Designing a nanobody against an archaeal UPF0235 protein, one mutation at a time

A single tyrosine stands out on this patch of the target. It sits at the end of a helix, among lysines, a glutamate and asparagines, and the starting nanobody reaches it from two of its three binding loops. The target is UPF0235 protein KKA62_03915, from the DPANN group of archaea. Everything here, structures and binding effects alike, is computed, and none of it has been tested in the lab.

Target sequence: MNKDINVNNHMNINNYIINNLIKIKVVPNSKKTELKEENNRLKLHLQAVPDKGKANQALVKFFKKEYNLNVEIKSGKTSREKILKIWE

Starting nanobody: QVQLQESGGGLVQAGGSLRLTCALSERLSNFLELGWFRQPPGKEREFVASLNLIFGKPHYTDSVKGRFTISRDNAENTLYLQMNSLKTEDTAVYYCAAALRASVTRPEDYDYWGQGTQVTVSS

Residues are numbered straight along each chain as shown. The tyrosine is the target's Y67. In the starting model, the nanobody's L32 (CDR1) and R101 (CDR3) rest against it, and A102 (CDR3) pairs with it backbone to backbone. CDR2 lies further along, with I54 on the target's I17 and L69, and F55 near the target's chain end. This design is the first parent sequence; whenever a mutant is predicted to bind better, it becomes the next parent.

Problem: R101 sits in CDR3, with its long, charged side chain against the target's Y67 and N68. Evaluate R101G: better binder, worse binder, or equivalent?

Solution: A far worse binder, by prediction. The model no longer finds a reliable placement for the nanobody. Glycine has no side chain to cover Y67 and N68, which likely explains the loss. The parent sequence stays.

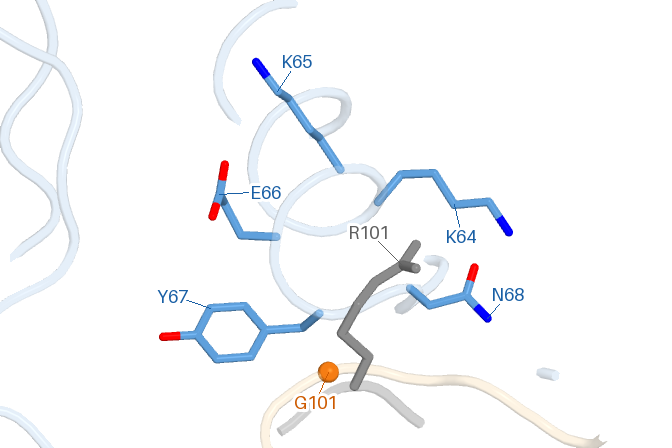
R101G laid onto the parent's pose, with the old residue in gray, the new one in orange and the target's K64, K65, E66, Y67 and N68 in blue. Here and below, any dashes link polar atoms that lie close in one sampled model; the description keeps to bonds found in a majority of the models.

Problem: This mutant carries K57Y in CDR2 and R101L in CDR3. K57 only grazes the target's E88, while R101 covers Y67 and N68. Is binding to the target worse or better with K57Y and R101L?

Solution: Much worse, the model predicts, and again the complex has no dependable pose. Leucine is greasy but uncharged and shorter than arginine, so it may be a poor stand-in. With two mutations together, the blame can't be assigned. The parent is unchanged.

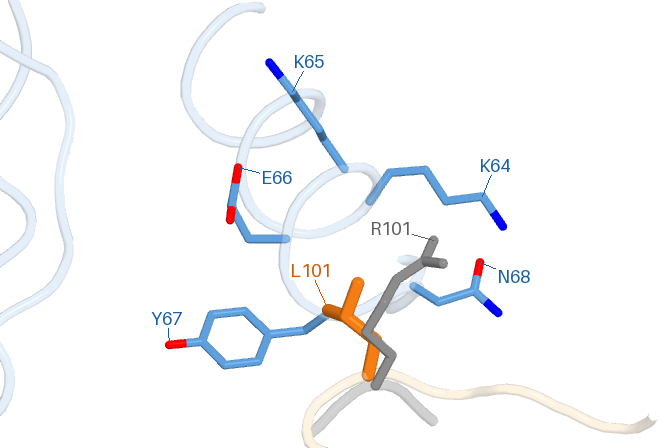
R101L laid onto the parent's pose, near the target's K64, K65, E66, Y67 and N68.

Problem: I'm deciding whether to order the S29N, R101Q variant of this binder. S29, in CDR1, hydrogen-bonds to the target's N15, and R101 rests on Y67 and N68. Does it bind the target better or worse than the parent sequence?

Solution: Far worse; predicted binding drops sharply and the docked arrangement is lost. Glutamine is polar but lacks arginine's charge and length, a plausible weakness, though S29N may share the blame. The parent sequence carries on.

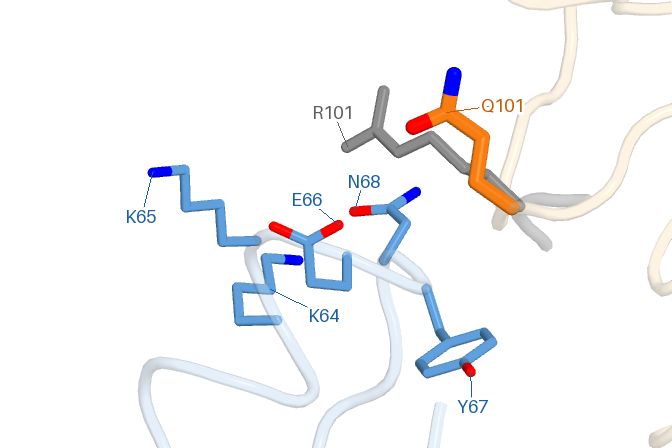
R101Q laid onto the parent's pose, with the target's K64, K65, E66, Y67 and N68.

Problem: F55, in CDR2, lies against the target's N20, I86, W87 and E88. L100, in CDR3, sits on H10. Evaluate F55E together with L100Q: better binder, worse binder, or equivalent?

Solution: A far worse binder in the predictions, with no trustworthy pose. F55E swaps an aromatic ring for a negative charge close to the target's own E88, which probably hurts. L100Q changes at the same time, so its share is unknown. The parent stays.

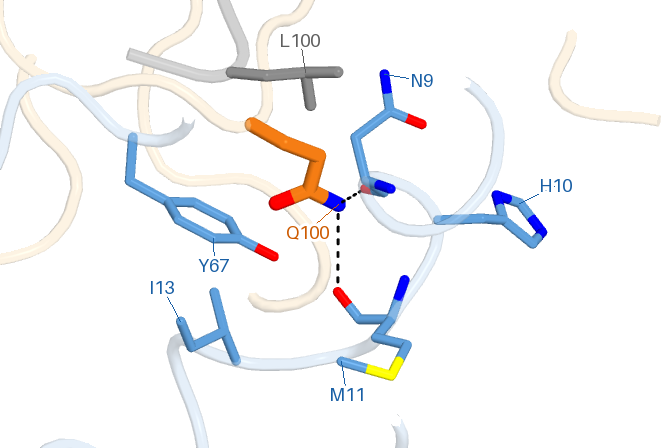
L100Q, with the target's N9, H10, M11, I13 and Y67.

Problem: L32, in CDR1, nestles against the target's I13, N14 and Y67. Is binding to the target worse or better with L32R?

Solution: Much worse, by prediction; the model can't settle on how the two proteins meet. The likely reason is that a large, charged side chain is costly where leucine meets the greasy I13. The parent sequence is kept.

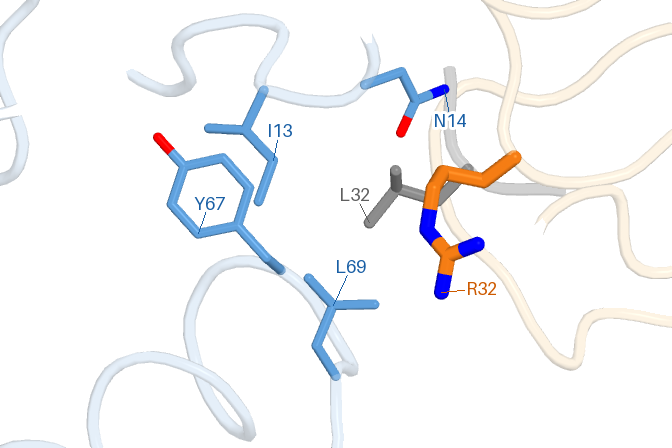
L32R, with the target's I13, N14, Y67 and L69.

Problem: I'm deciding whether to order the L32F variant of this binder. The leucine it replaces touches the target's I13, N14 and Y67. Does it bind the target better or worse than the parent sequence?

Solution: Worse; binding is expected to drop, though less severely than with arginine. F32 keeps all three neighbors, and new backbone hydrogen bonds appear from S29 to N12 and N14 and from L100 to H10. The contacts therefore don't explain the loss. Phenylalanine's extra bulk may fit less well. The parent remains.

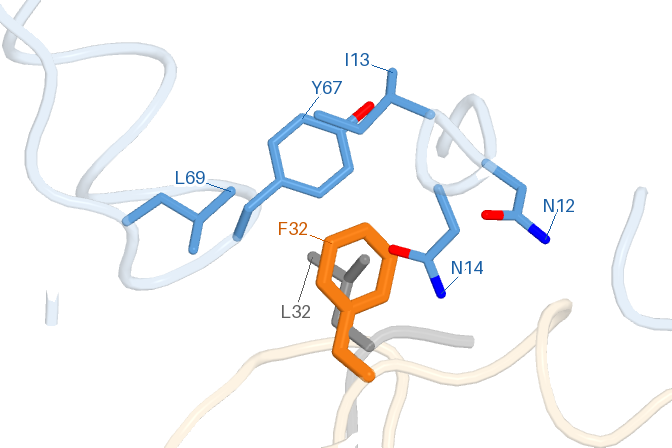
L32F, with the target's N12, I13, N14, Y67 and L69.

Problem: F31, in CDR1, makes only marginal contact with the target's N14. D111, late in CDR3, has no lasting contact with the target. Evaluate F31Y with D111S: better binder, worse binder, or equivalent?

Solution: A better binder, by prediction. The backbone of Y31 now hydrogen-bonds to N14, and neighboring N30 settles against N12. S111 still has no steady contact. Tyrosine's added polarity may suit this asparagine-rich stretch, but the two mutations arrive together and neither can claim the gain. This mutant becomes the new parent sequence.

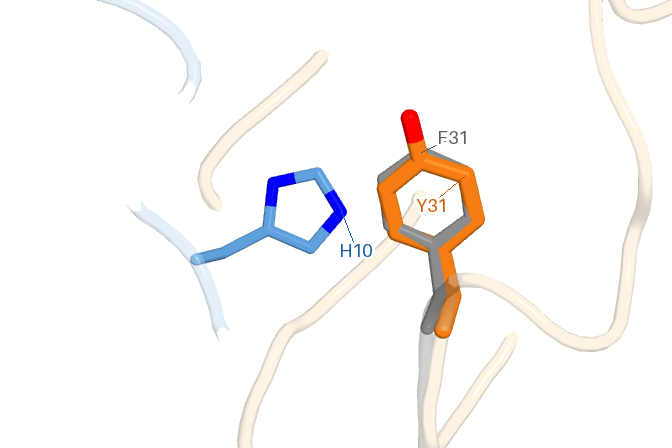
F31Y, with the target's H10.

Problem: Both mutations here fall in CDR1: N30Y and L32R. N30 hydrogen-bonds to H10 through its backbone and also bonds to and rests on N12. L32 covers I13, N14 and Y67. Is binding to the target worse or better with the pair?

Solution: Much worse, the model predicts, with no stable placement. L32R gives the same result alone in the earlier background, so its charge may be enough to account for this. What N30Y contributes is hidden. The parent stays.

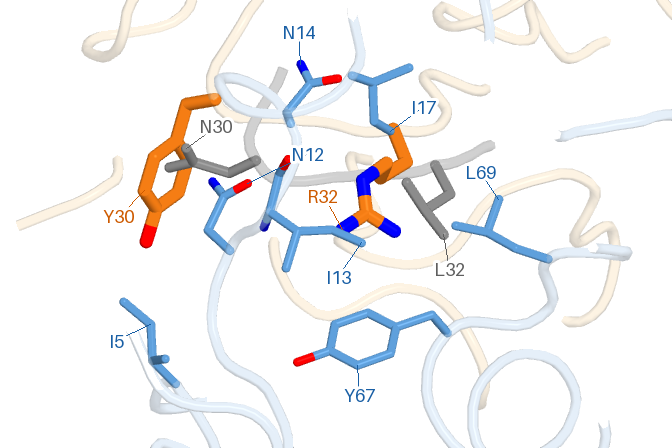
L32R and N30Y, with the target's I5, N12, I13, N14, I17, Y67 and L69.

Problem: I'm deciding whether to order the I54F variant of this binder. I54, in CDR2, fits against the target's I17 and L69. Does it bind the target better or worse than the parent sequence?

Solution: Far worse; predicted binding falls steeply. F54 still meets I17 but trades greasy L69 for polar N20. The larger aromatic ring probably doesn't fit where isoleucine does. The parent sequence is unchanged.

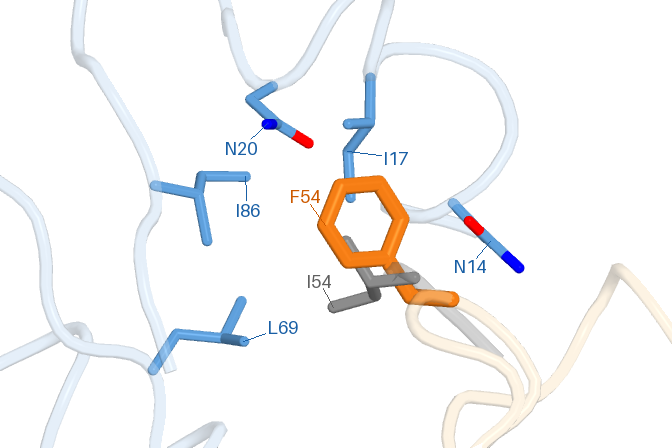
I54F, with the target's N14, I17, N20, L69 and I86.

Problem: Y31, in CDR1, hydrogen-bonds to the target's N14 through its backbone. Evaluate Y31S: better binder, worse binder, or equivalent?

Solution: Equivalent, as far as the predictions can tell. The pose shifts: S31 has no lasting contact and N30 loses its hydrogen bond to N12, but the backbone of S29 gains one to N12. That exchange may balance out, which suggests the tyrosine ring isn't essential. The parent sequence stays.

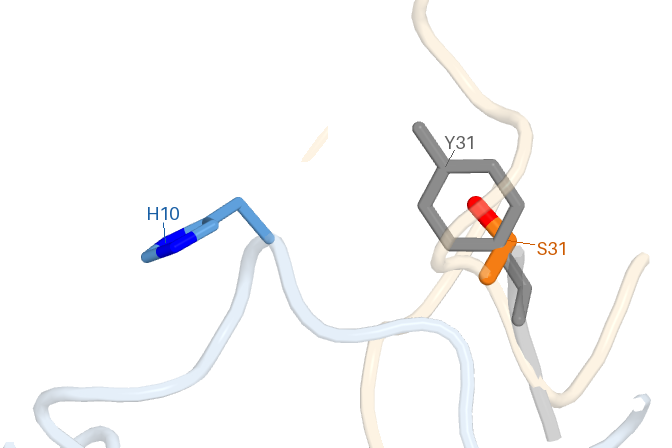
Y31S, with the target's H10.

Problem: N30, in CDR1, hydrogen-bonds to the target's H10 through its backbone, and it both bonds to and leans on N12. Is binding to the target worse or better with N30S?

Solution: Neither; predicted binding is about the same. S30 keeps the backbone bond to H10 and gives up the contacts with N12. The smaller polar side chain seems to be enough here, so the N12 contacts probably add little. The parent is retained.

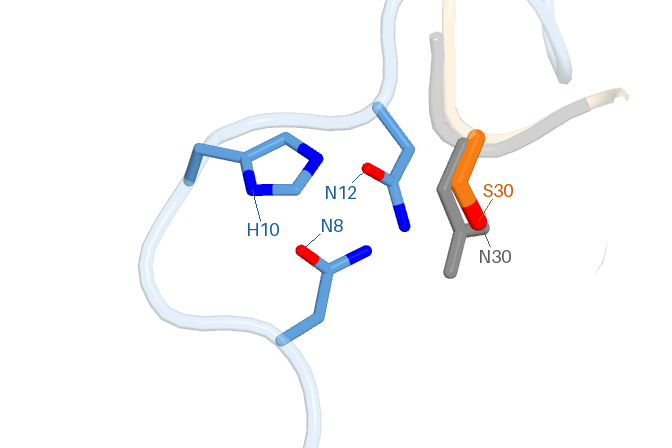
N30S, with the target's N8, H10 and N12.

Problem: I'm deciding whether to order the L53G variant of this binder. L53, in CDR2, just brushes the target's N14. Does it bind the target better or worse than the parent sequence?

Solution: Worse; binding is predicted to drop. G53 brushes N14 just as L53 does, so the contacts give no explanation. The parent sequence holds.

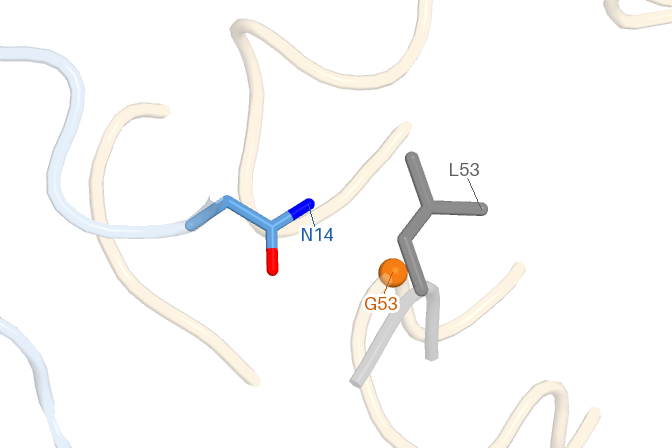
L53G, with the target's N14.

Problem: V104, in CDR3, lies at the edge of the contact, lightly touching the target's N68. Evaluate V104F: better binder, worse binder, or equivalent?

Solution: A far worse binder, by prediction. F104 has no steady contact. A102 moves onto N68, but R101 loses its hold there and N30 comes away from N12. The bulky ring may disturb the loop around it. The parent stays in place.

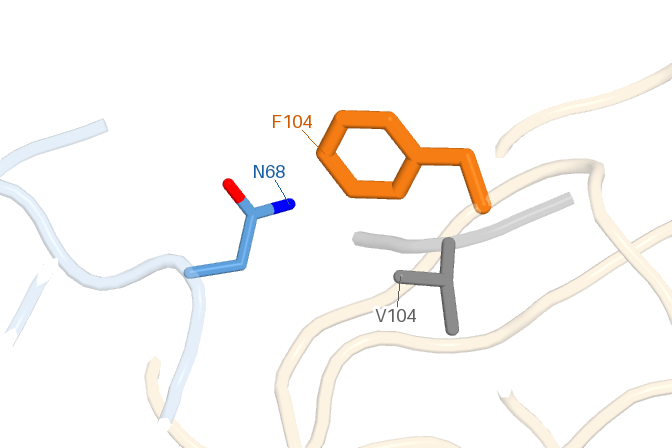
V104F, with the target's N68.

Problem: The same valine, with its light touch on the target's N68, is now replaced by tyrosine. Is binding to the target worse or better with V104Y?

Solution: Worse, in the model's estimate, though not as badly as with phenylalanine. Y104 makes no lasting contact, and the same two contacts go: R101 with N68 and N30 with N12. Size again looks like the likely problem. The parent sequence continues.

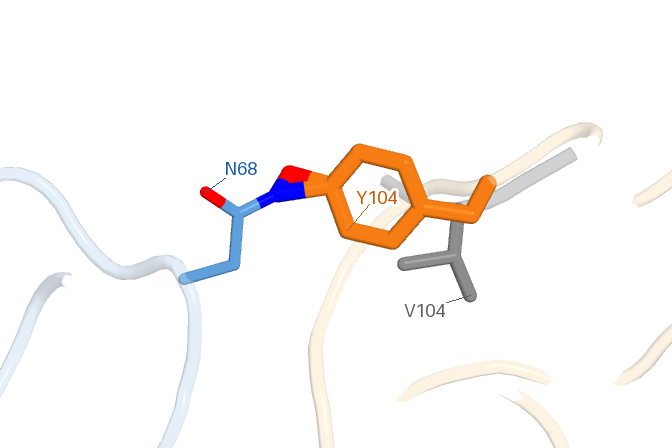
V104Y, with the target's N68.

Problem: I'm deciding whether to order the E26M variant of this binder. E26, at the start of CDR1, makes slight contact with the target's H10. Does it bind the target better or worse than the parent sequence?

Solution: Worse; binding is predicted to weaken. M26 loses the touch on H10, the pose shifts, and N30 no longer rests on N12. Losing a negative charge beside a histidine may matter, but the evidence is thin. The parent remains.

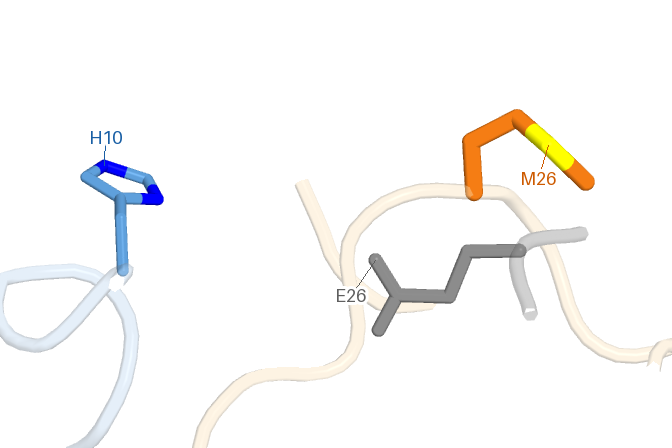
E26M, with the target's H10.

Problem: L100, in CDR3, sits against the target's H10. Evaluate L100S: better binder, worse binder, or equivalent?

Solution: Equivalent, by prediction. S100 leaves H10 and makes only faint contact with E66 and Y67. A small polar residue seems to be tolerated, so leucine's greasy contact probably contributes little. The parent sequence is kept.

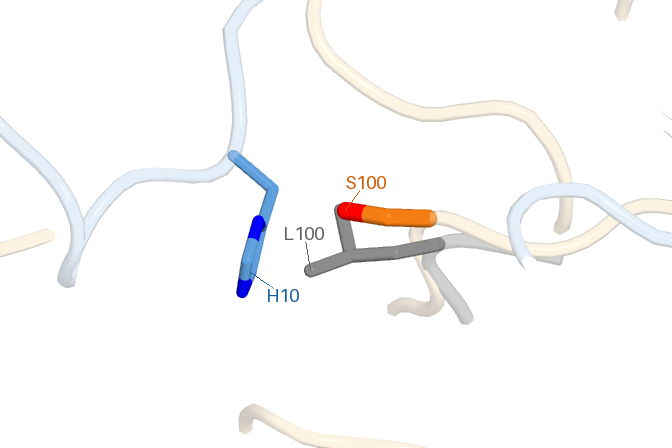
L100S, with the target's H10.

Problem: F55Y in CDR2 is paired with L100E in CDR3. F55 covers the target's N20, I86, W87 and E88, while L100 sits on H10. Is binding to the target worse or better with both?

Solution: Worse, the predictions say. Y55 stays against N20 and E88, and its side chain hydrogen-bonds to the backbone of I86 and E88, but it no longer rests on W87. E100 only skims H10, E66 and Y67, and its negative charge near E66 may be unwelcome. The two effects can't be separated. The parent stays.

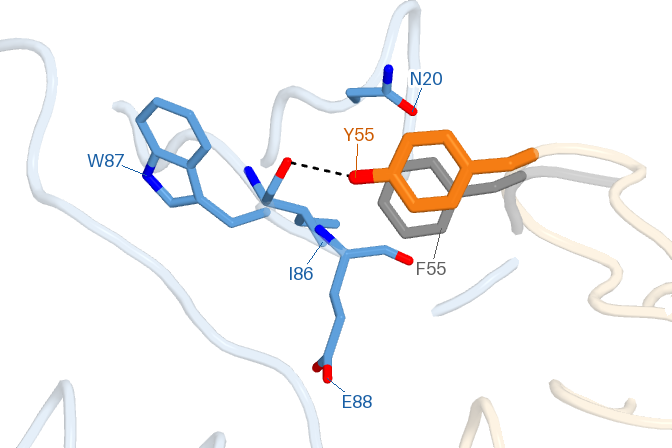
F55Y, with the target's N20, I86, W87 and E88.

Problem: I'm deciding whether to order the A102S variant of this binder. A102, in CDR3, pairs with the target's Y67 backbone to backbone and makes another backbone hydrogen bond to N68. Does it bind the target better or worse than the parent sequence?

Solution: Better; binding is predicted to improve. S102 keeps both backbone links and also rests against L69. Serine is only slightly larger than alanine, and that small addition may supply the extra contact. This mutant is the new parent sequence.

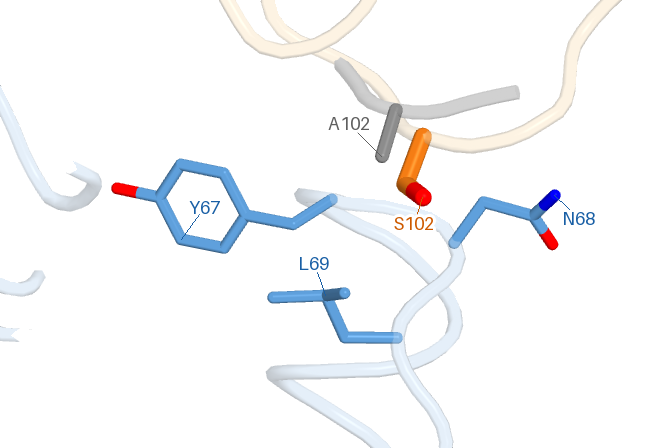
A102S, with the target's Y67, N68 and L69.

Problem: L32Y in CDR1 is combined with R101S in CDR3. L32 covers the target's I13, N14 and Y67. R101 rests on Y67 and N68, and its side chain hydrogen-bonds to the backbone of K65. Evaluate the pair: better binder, worse binder, or equivalent?

Solution: A far worse binder, by prediction, with no convincing pose. Serine is too short to replace arginine's reach, a likely cause, but L32Y changes the same neighborhood and may add to the damage. The parent sequence stands.

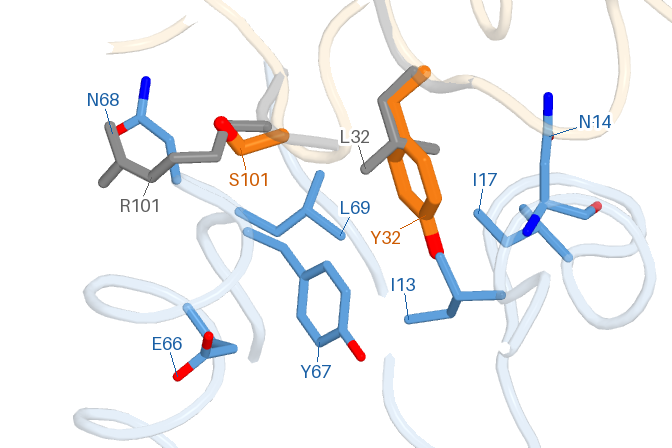
L32Y and R101S laid onto the parent's pose, with the target's I13, N14, I17, E66, Y67, N68 and L69.

The best design overall is the A102S mutant, which also carries F31Y and D111S. It is predicted to bind far better than the starting nanobody, with moderate confidence in the modeled interface.

Final nanobody: QVQLQESGGGLVQAGGSLRLTCALSERLSNYLELGWFRQPPGKEREFVASLNLIFGKPHYTDSVKGRFTISRDNAENTLYLQMNSLKTEDTAVYYCAAALRSSVTRPEDYSYWGQGTQVTVSS

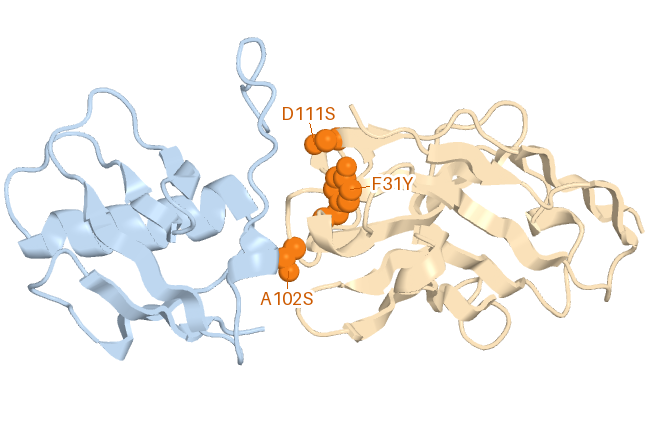
The whole final complex, with the target in pale blue, the nanobody in pale orange and the side chains that differ from the start as orange spheres.

What does this target want from a binder? The predictions favor an arginine at 101, lying over the target's Y67 and N68. All four replacements there come out far worse, though only glycine is tested alone. At 32 they favor leucine against I13, N14 and Y67: arginine and phenylalanine each lose on their own, and tyrosine loses alongside R101S. At 54, isoleucine suits I17 and L69 better than phenylalanine does.

Position 55 probably wants an aromatic, uncharged side chain by I86, W87 and E88, but both mutations there come paired with changes at L100. Position 102 wants something small, and serine is predicted to beat alanine while keeping the backbone links to Y67 and N68.

Other positions are more forgiving. Serine does about as well as tyrosine at 31, asparagine at 30 or leucine at 100. The things to avoid are bulky rings at 104, a positive charge at 32 and, more tentatively, negative charges facing the target's E66 and E88. E26 and L53 are best left alone, even though their contacts don't fully show why.